User: An aspartate on a helix of the PGDYG protein sits between a hydrophobic patch and a short strand. How does a nanobody fit that site?

Target: MNYKVEVKCQAVQFDGNLVNMPNWFLDRFAVAKQNNEWLLFDDDNGESVIQLGDYVVLYPDDGLEIVPADVFATRFTAYA

Starting nanobody: QVQLQESGGGLVQPGGSLRLSCSASGSSSYIHQMGWYRQALGKQRELVANIRSDGKTFYIDSVKGRFTISRDNAKNMVYLQMNSLKPEDTAVYFCNAIASDPYDPDRVYEYWGQGTQVTVSS

A model of the two together, with the target as the first chain:
């Protein structure tokens, strides 16, 4: 049997500048730049490599996904 | 506005301990995260430890198990306990805060202290 479900999430495009990030990002994630790489830390998901322009996606179950911008454009739809 | 003042730096032998303190003062309405960065001579400033408003912490690998960040919300203080210090920990240590504007919570600012020198010398 095949199923689908619509899942609403929060997302922000990472630009390397923490002052541009929303409060839900700032309250949860640490960001470091080490060896010319950007690293995102979340206690539940650990360390992730992130690129400038990637989307950080937070799901209702506190799941984290890091999505390249071109992939984000094809997989996610804004809603009001 | 948030004003940050560090203290507790100094000269210590390898294996020794220091405790850094950072007081946050001013009329900021909400501090999202605070942390400690360090900058060794000739190197870029790097994050060392971070504590978020939910109390969760982060440490870089080279300090895990030796350094502990903590926050006293009642006093608006952040601490860095540094144990088992090594010469490679020598740097200027900066307190950092990311906080919302008290009048517009969607406007976020980054604040830095002036730094405190830690020297681990053998």
């Amino acid at each position: 049997m095949n199923y689908k479900v619509e899942v609403k999430c929060q997302a922000v495009q990472f630009d390397g500048n923490l002052v541009n990030m929303p409060n839900w990002f700032l309250d949860r994630f640490a960001v470091a730049k080490q060896n010319n790489e950007w690293l995102l830390f979340d206690d539940d998901n650990g360390e992730s490599v992130i690129q400038l322009g990637d989307y950080v996606v937070l799901y209702p179950d506190d799941g984290l996904e890091i999505v390249p911008a071109d992939v984000f454009a094809t997989r996610f739809t804004a809603y009001a | 506005q948030v004003q940050l003042q560090e203290s507790g730096g100094g000269l210590v032998q390898p294996g020794g301990s220091l405790r850094l303190s950072c007081s946050a003062s001013g009329s900021s309405s909400y501090i999202h995260q605070m942390g400690w960065y360090r900058q060794a001579l000739g190197k870029q400033r790097e994050l060392v430890a971070n504590i978020r408003s939910d109390g969760k912490t982060f440490y870089i690998d080279s300090v895990k198990g030796r350094f502990t960040i903590s926050r006293d919300n009642a006093k608006n203080m952040v601490y860095l306990q540094m144990n088992s210090l090594k010469p490679e920990d020598t740097a200027v240590y900066f307190c950092n805060a990311i906080a919302s504007d008290p009048y517009d919570p969607d406007r976020v600012y980054e604040y830095w202290g002036q730094g405190t020198q830690v020297t681990v010398s053998s």

Reply: Everything here is predicted in silico, with structures and outcomes computed rather than measured. Numbering runs sequentially along each chain, without an antibody scheme.

That aspartate is the target's D27, contacted by the binder's Y30 and H32 in CDR1 and R52 and S53 in CDR2. The CDR3 residues I98 and V108 cover the target's L18, V19 and L26, while more of CDR2 lies across its A30, F41 and D43. Each variant is built on the incumbent, the best design so far.

User: Does S100N/R107I weaken the interaction?

Reply: No, the predicted interaction is essentially unaffected, so the starting design stays. In CDR3, S100 only grazes the target's N23, whereas the longer asparagine hydrogen-bonds to it. Position 107 makes no lasting contact either way. The binder's Y30 gains a hydrogen bond to the target's D27 while S53 loses its own, so the changes may roughly cancel.

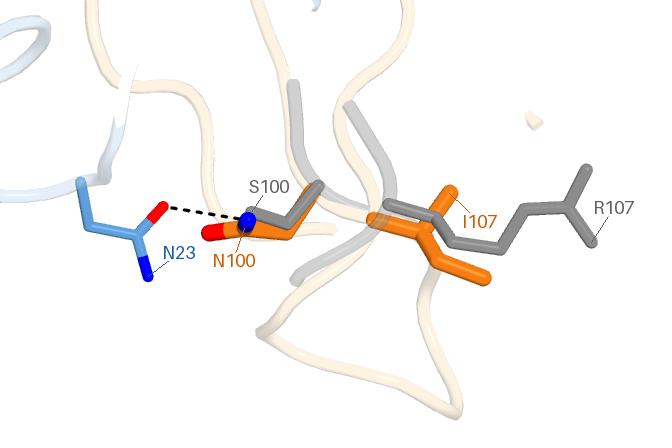
S100N/R107I beside the target's N23, with old side chains gray, new ones orange and target residues blue. Dashes in these pictures mark polar contacts in a single prediction; only those that persist from model to model count as bonds in the text.

User: Does S53D/D54N/T57Y favour binding or disfavour it?

Reply: The prediction disfavours it. In CDR2, S53 hydrogen-bonds to the target's D27, and aspartate replaces that bond with a like charge nearby, a plausible source of repulsion. N54 gains a backbone hydrogen bond with D27 and rests against the target's R28, apparently without compensating. Position 57 stays peripheral, and the binder's F58 loses contact with the target's A30.

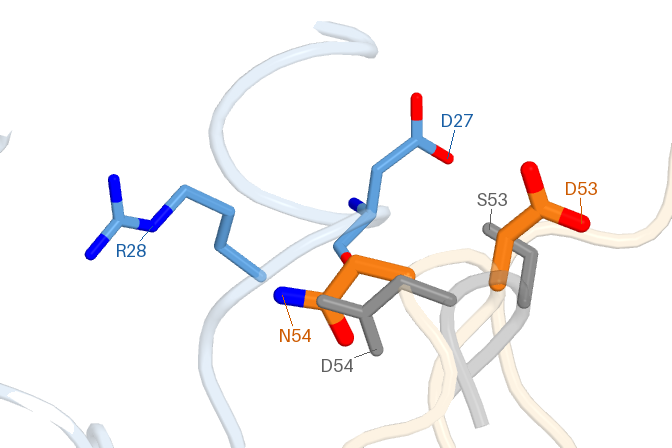
S53D and D54N near the target's D27 and R28.

User: Suppose S100G/Y109I were introduced. What would happen to binding?

Reply: It would probably weaken. Glycine gives up a faint contact with the target's N23, and isoleucine skims the target's V19 much as tyrosine does. The contacts explain little here, though glycine might make CDR3 more flexible.

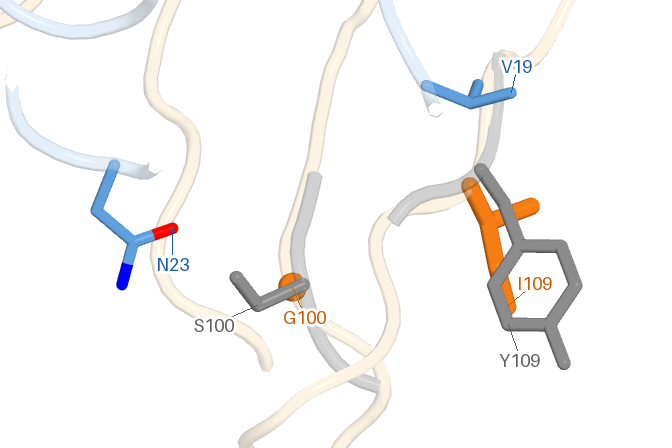
S100G/Y109I near the target's V19 and N23.

User: Would you expect R52L/D54T/S100N to destabilise the complex?

Reply: No, the complex is likely stabilised, and this variant becomes the incumbent. R52 lies across the target's D27, R28 and A30, hydrogen-bonds to the R28 backbone and forms a salt bridge with D43. Leucine keeps only the packing against R28. However, the binder's K56 now takes over the salt bridge, and its F58 extends onto the target's D42 and D43, so the smaller residue may let its neighbours settle.

T54 remains marginal, and N100 again hydrogen-bonds to the target's N23. No substitution can be credited alone.

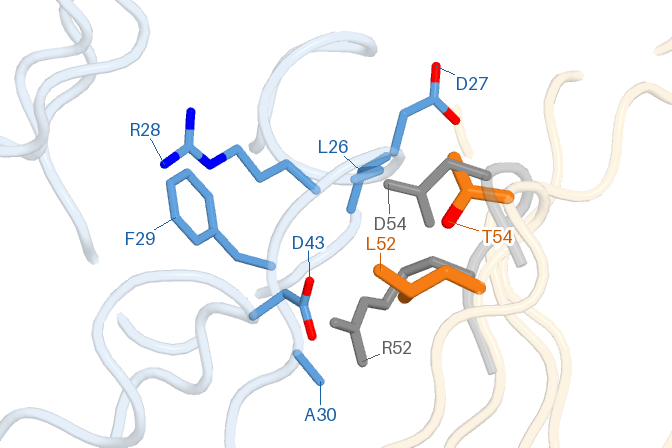
R52L and D54T with the target's D27, R28, A30 and D43.

User: How would you tag N50Y/N100Q/V108I: better, worse or tie?

Reply: Worse, as predicted against the new incumbent. Each larger side chain keeps its partners on the target: Y50 in CDR2 meets A30, Q100 bonds to N23, and I108 covers V19 and L26. The binder's K56 loses its salt bridge to the target's D43, so the extra bulk may shift the fit.

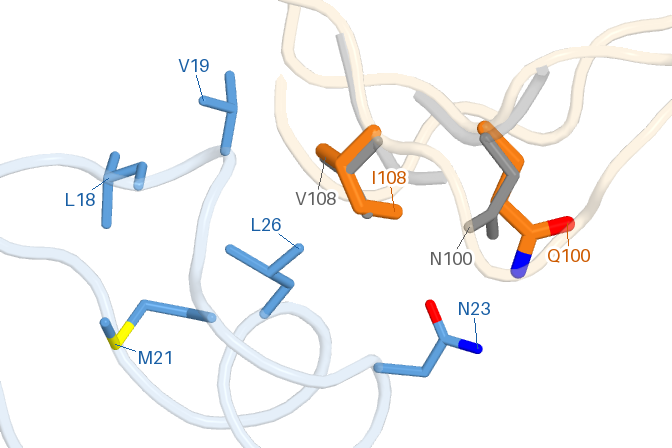
N100Q and V108I near the target's V19, N23 and L26.

User: Does N50L/T54S weaken the interaction?

Reply: Yes, the modelled interaction weakens. Leucine sits against the target's A30 just as asparagine does, and serine loses threonine's glancing contact with the target's D27. These small differences leave the result unexplained, but a more hydrophobic residue at 50 brings no evident reward.

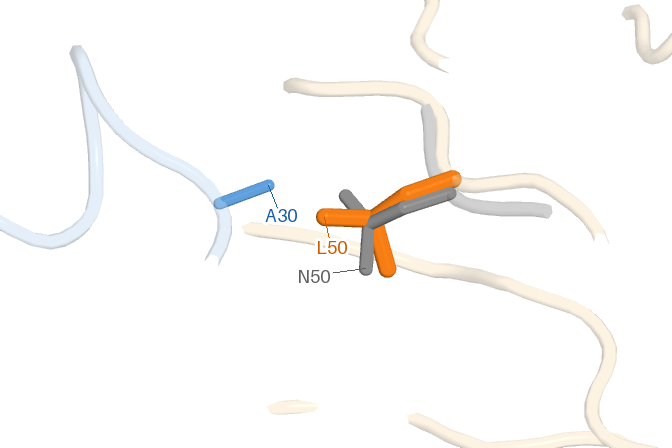
N50L against the target's A30.

User: Is Y30T/K56G/I98P favourable or unfavourable for binding?

Reply: Unfavourable, by prediction. Threonine loses the binder tyrosine's packing and hydrogen bond with the target's D27, and glycine removes the salt bridge to its D43. Proline just brushes the target's L18, whereas I98 covers both L18 and L26. The binder's E110 picks up L18, but with losses across the site, the blame cannot be divided.

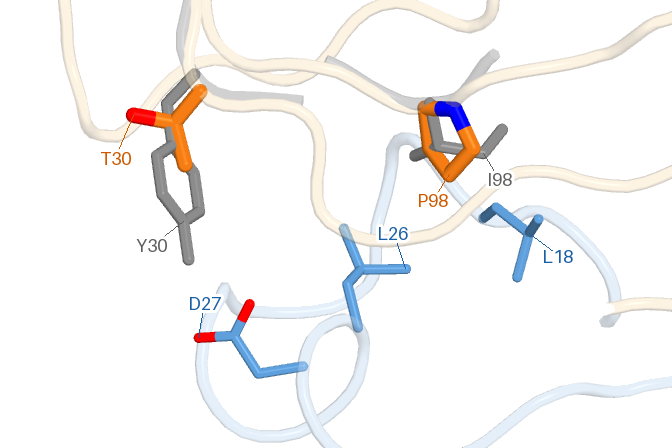
Y30T and I98P with the target's L18, L26 and D27.

User: What would happen to binding with L52R/F58Y/Y109D?

Reply: It would probably weaken. Arginine regains its original contacts, including the salt bridge to the target's D43, while the binder's K56 loses that bridge. F58 spans the target's A30, F41, D42 and D43, but tyrosine retains only F41. D109 remains at the fringe of the target's V19, and the binder's N100 loses its bond to N23. Arginine may crowd its neighbours, though the added hydroxyl at 58 could also matter.

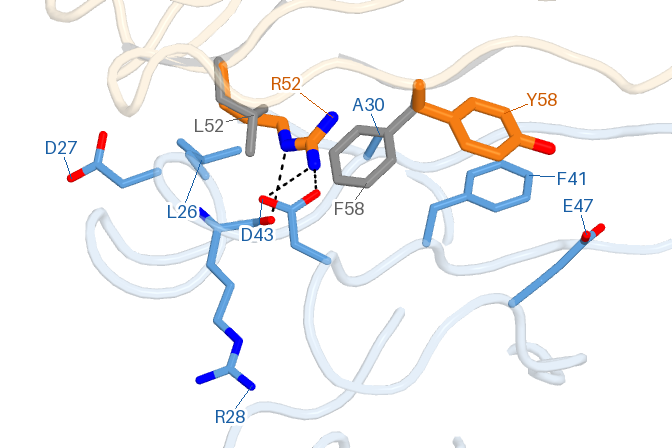
L52R and F58Y near the target's R28, A30, F41 and D43.

User: Would Y30R/L52R destabilise the complex?

Reply: Yes, the complex is likely destabilised. The binder's R30 trades tyrosine's hydrogen bond and packing for a salt bridge with the target's D27. R52 again claims the target's D43 at the expense of K56, and F58, unchanged this time, withdraws from the target's A30 and D42. That supports the crowding explanation, although Y30R may contribute.

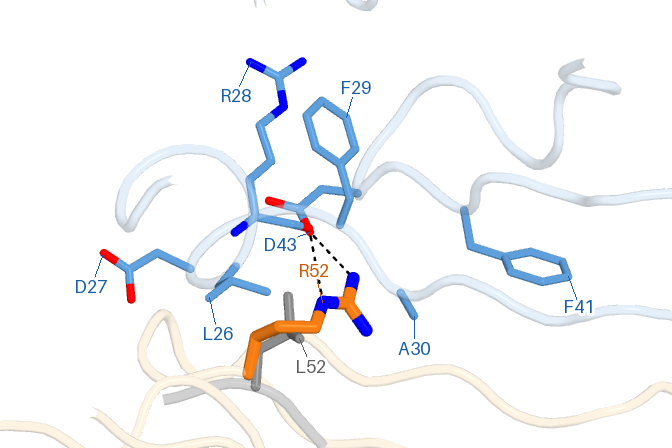
L52R among the target's D27, R28, A30 and D43.

User: Is H32I/S53K/K56R better, worse or a tie?

Reply: It is predicted to be worse. The binder's H32 hydrogen-bonds to the target's N23 and D27 and leans on N23 and L26. Isoleucine touches L26 and D27 but cannot make those bonds. K53 also loses serine's bond to D27, while R56 preserves the salt bridge to the target's D43. Losing histidine's polar contacts is a plausible cause, though not an isolated one.

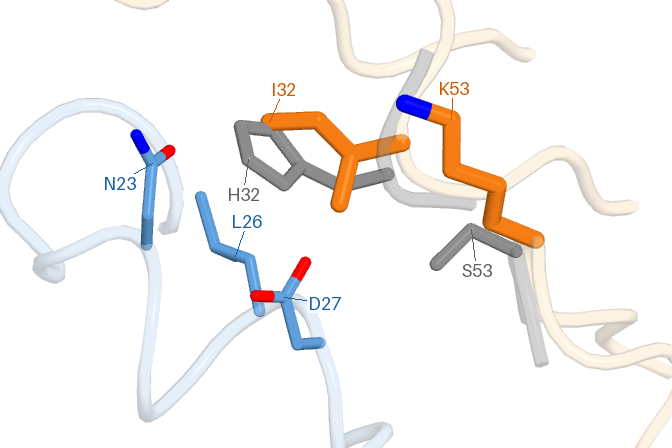
H32I and S53K beside the target's N23, L26 and D27.

User: Does M34T/S53R weaken the interaction?

Reply: No, the predicted interaction tightens, and both substitutions carry forward into a new incumbent. Position 34 in CDR1 has no persistent target contact before or after. R53 gives up serine's hydrogen bond and only skirts the target's D27, so direct contacts do not explain the gain. A positive charge near that acid may help, or T34 may adjust the loop, but lysine at 53 is no guarantee of improvement in the previous variant.

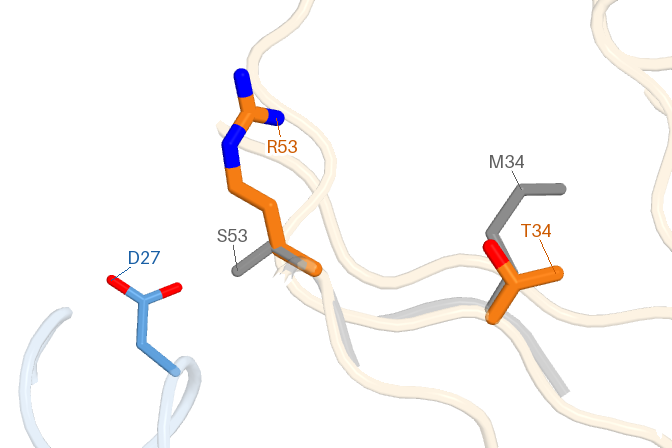
M34T/S53R with the target's D27.

User: Does Y30N/L52W/I98M favour binding?

Reply: The prediction strongly disfavours it. Tryptophan spreads over the target's D27 through A30 and hydrogen-bonds to the F29 backbone, but the binder's N50 and F58 both lose A30, and F58 also loses D42, which suggests crowding. N30 drops tyrosine's bond to D27, and M98 exchanges the target's L26 for V19. A new backbone bond from the binder's P105 to the target's N23 apparently cannot offset all this.

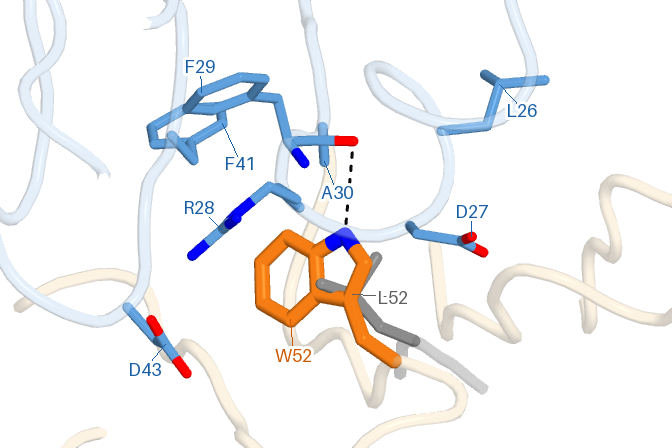
L52W against the target's D27, R28, F29 and A30.

User: Suppose I98L/V108T were introduced. How would binding respond?

Reply: Probably with little change at all, so the incumbent stays. L98 keeps the target's L18 but loses L26, and T108, similar in shape to valine, still covers V19 and L26. The backbone of the binder's P105 gains a hydrogen bond to the target's N23. This patch seems to tolerate modest substitutions.

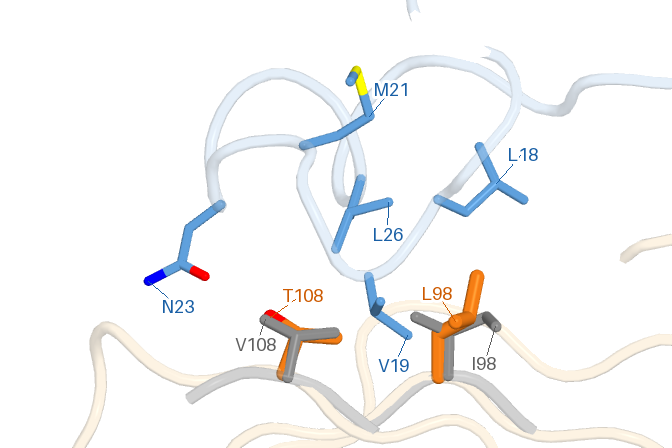
I98L/V108T over the target's L18, V19 and L26.

User: Would you expect Y30S/L52N to destabilise the complex?

Reply: Yes, the predicted destabilisation is large. Serine loses tyrosine's hydrogen bond to the target's D27. N52 leaves the target's R28 to contact D27 and bond to its backbone. The binder's R53 gains a salt bridge with D27, but K56 loses its own with D43. CDR2 seems drawn toward D27 at a cost elsewhere, though losing the tyrosine could matter as much.

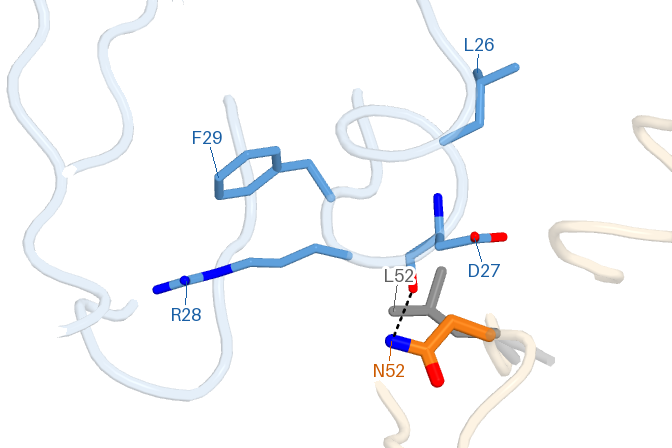
L52N near the target's D27 and R28.

User: Which tag fits T54G/F58I: better, worse or tie?

Reply: Worse, in the prediction. Glycine loses a slight contact with the target's D27, and isoleucine keeps only F41 from the stretch that phenylalanine covers. In the binder's framework, I60 leaves the target's Q34 and K64 loses a salt bridge with its E47. The flat ring may help seat this whole side of the nanobody.

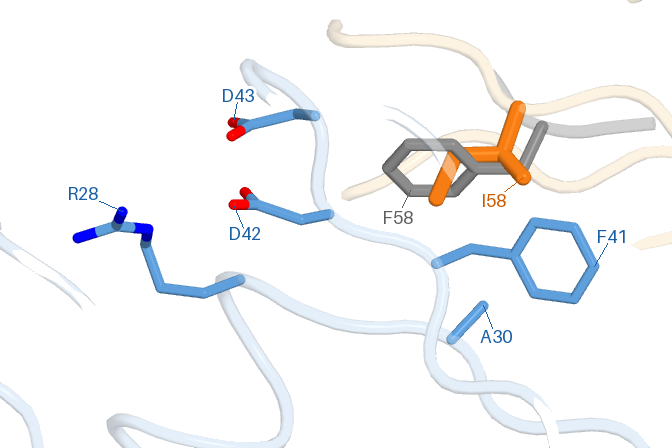
F58I beside the target's A30, F41, D42 and D43.

User: Does H32L/L52G/F58Y weaken the interaction?

Reply: Yes, the predicted interaction is far weaker, and no reliable bound arrangement emerges, so new contacts cannot be read. The variant removes histidine's hydrogen-bonding ring at the target's N23 and D27, removes leucine's packing on R28, and alters the ring over F41. Disturbing them together may leave too little to orient the binder.

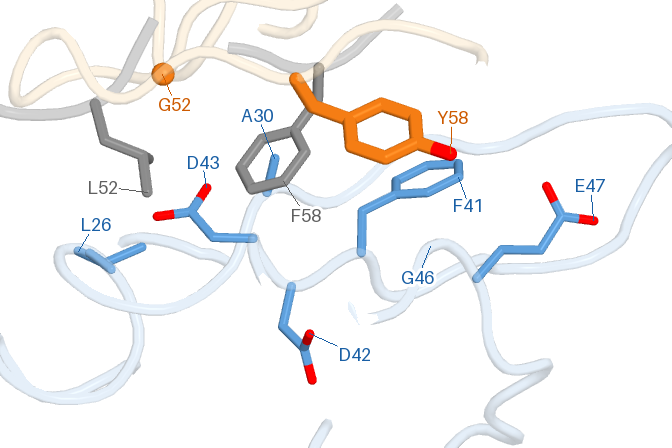
L52G and F58Y with the target's L26, A30, F41 and D43.

User: Which design is best overall, and what does this target want?

Reply: The best carries M34T/R52L/S53R/D54T/S100N. It is predicted to bind far better than the start, with a confidently modelled interface.

Final nanobody: QVQLQESGGGLVQPGGSLRLSCSASGSSSYIHQTGWYRQALGKQRELVANILRTGKTFYIDSVKGRFTISRDNAKNMVYLQMNSLKPEDTAVYFCNAIANDPYDPDRVYEYWGQGTQVTVSS

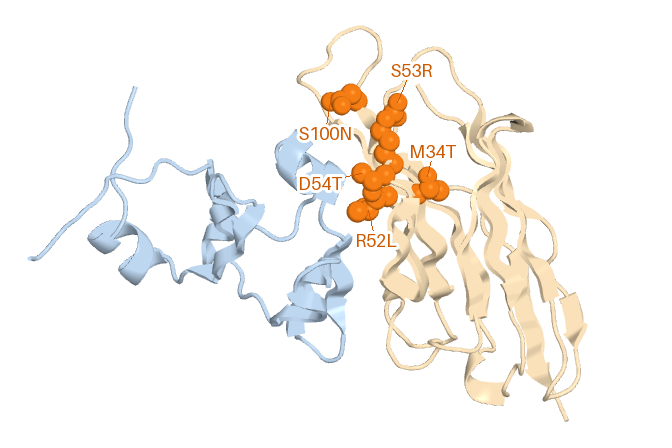
The whole final complex, with the target pale blue, the binder pale orange and side chains that differ from the start as orange spheres.

The predictions favour hydrogen-bonding side chains in CDR1: Y30 for the target's D27, H32 for its N23 and D27, and Q33 for the backbone of its L26 and F29. In CDR2, they favour leucine at 52 against the target's R28, which seems to leave room for K56 to pair with D43 and for F58 to span A30 and F41 through D43. N50 suits the target's A30, and the framework's L47, I60 and K64 extend the interface to its A32, Q34 and E47. The target's L18, V19 and L26 suit compact, mostly hydrophobic side chains at binder positions 98 and 108.

The predictions argue against an acid at binder position 53, against bulky, polar or absent side chains at 52, and against replacing Y30, H32, N50 or F58. These preferences are inferred from combined substitutions, and extra hydrogen bonds or salt bridges appear to be poor bargains when they displace a neighbour's contacts.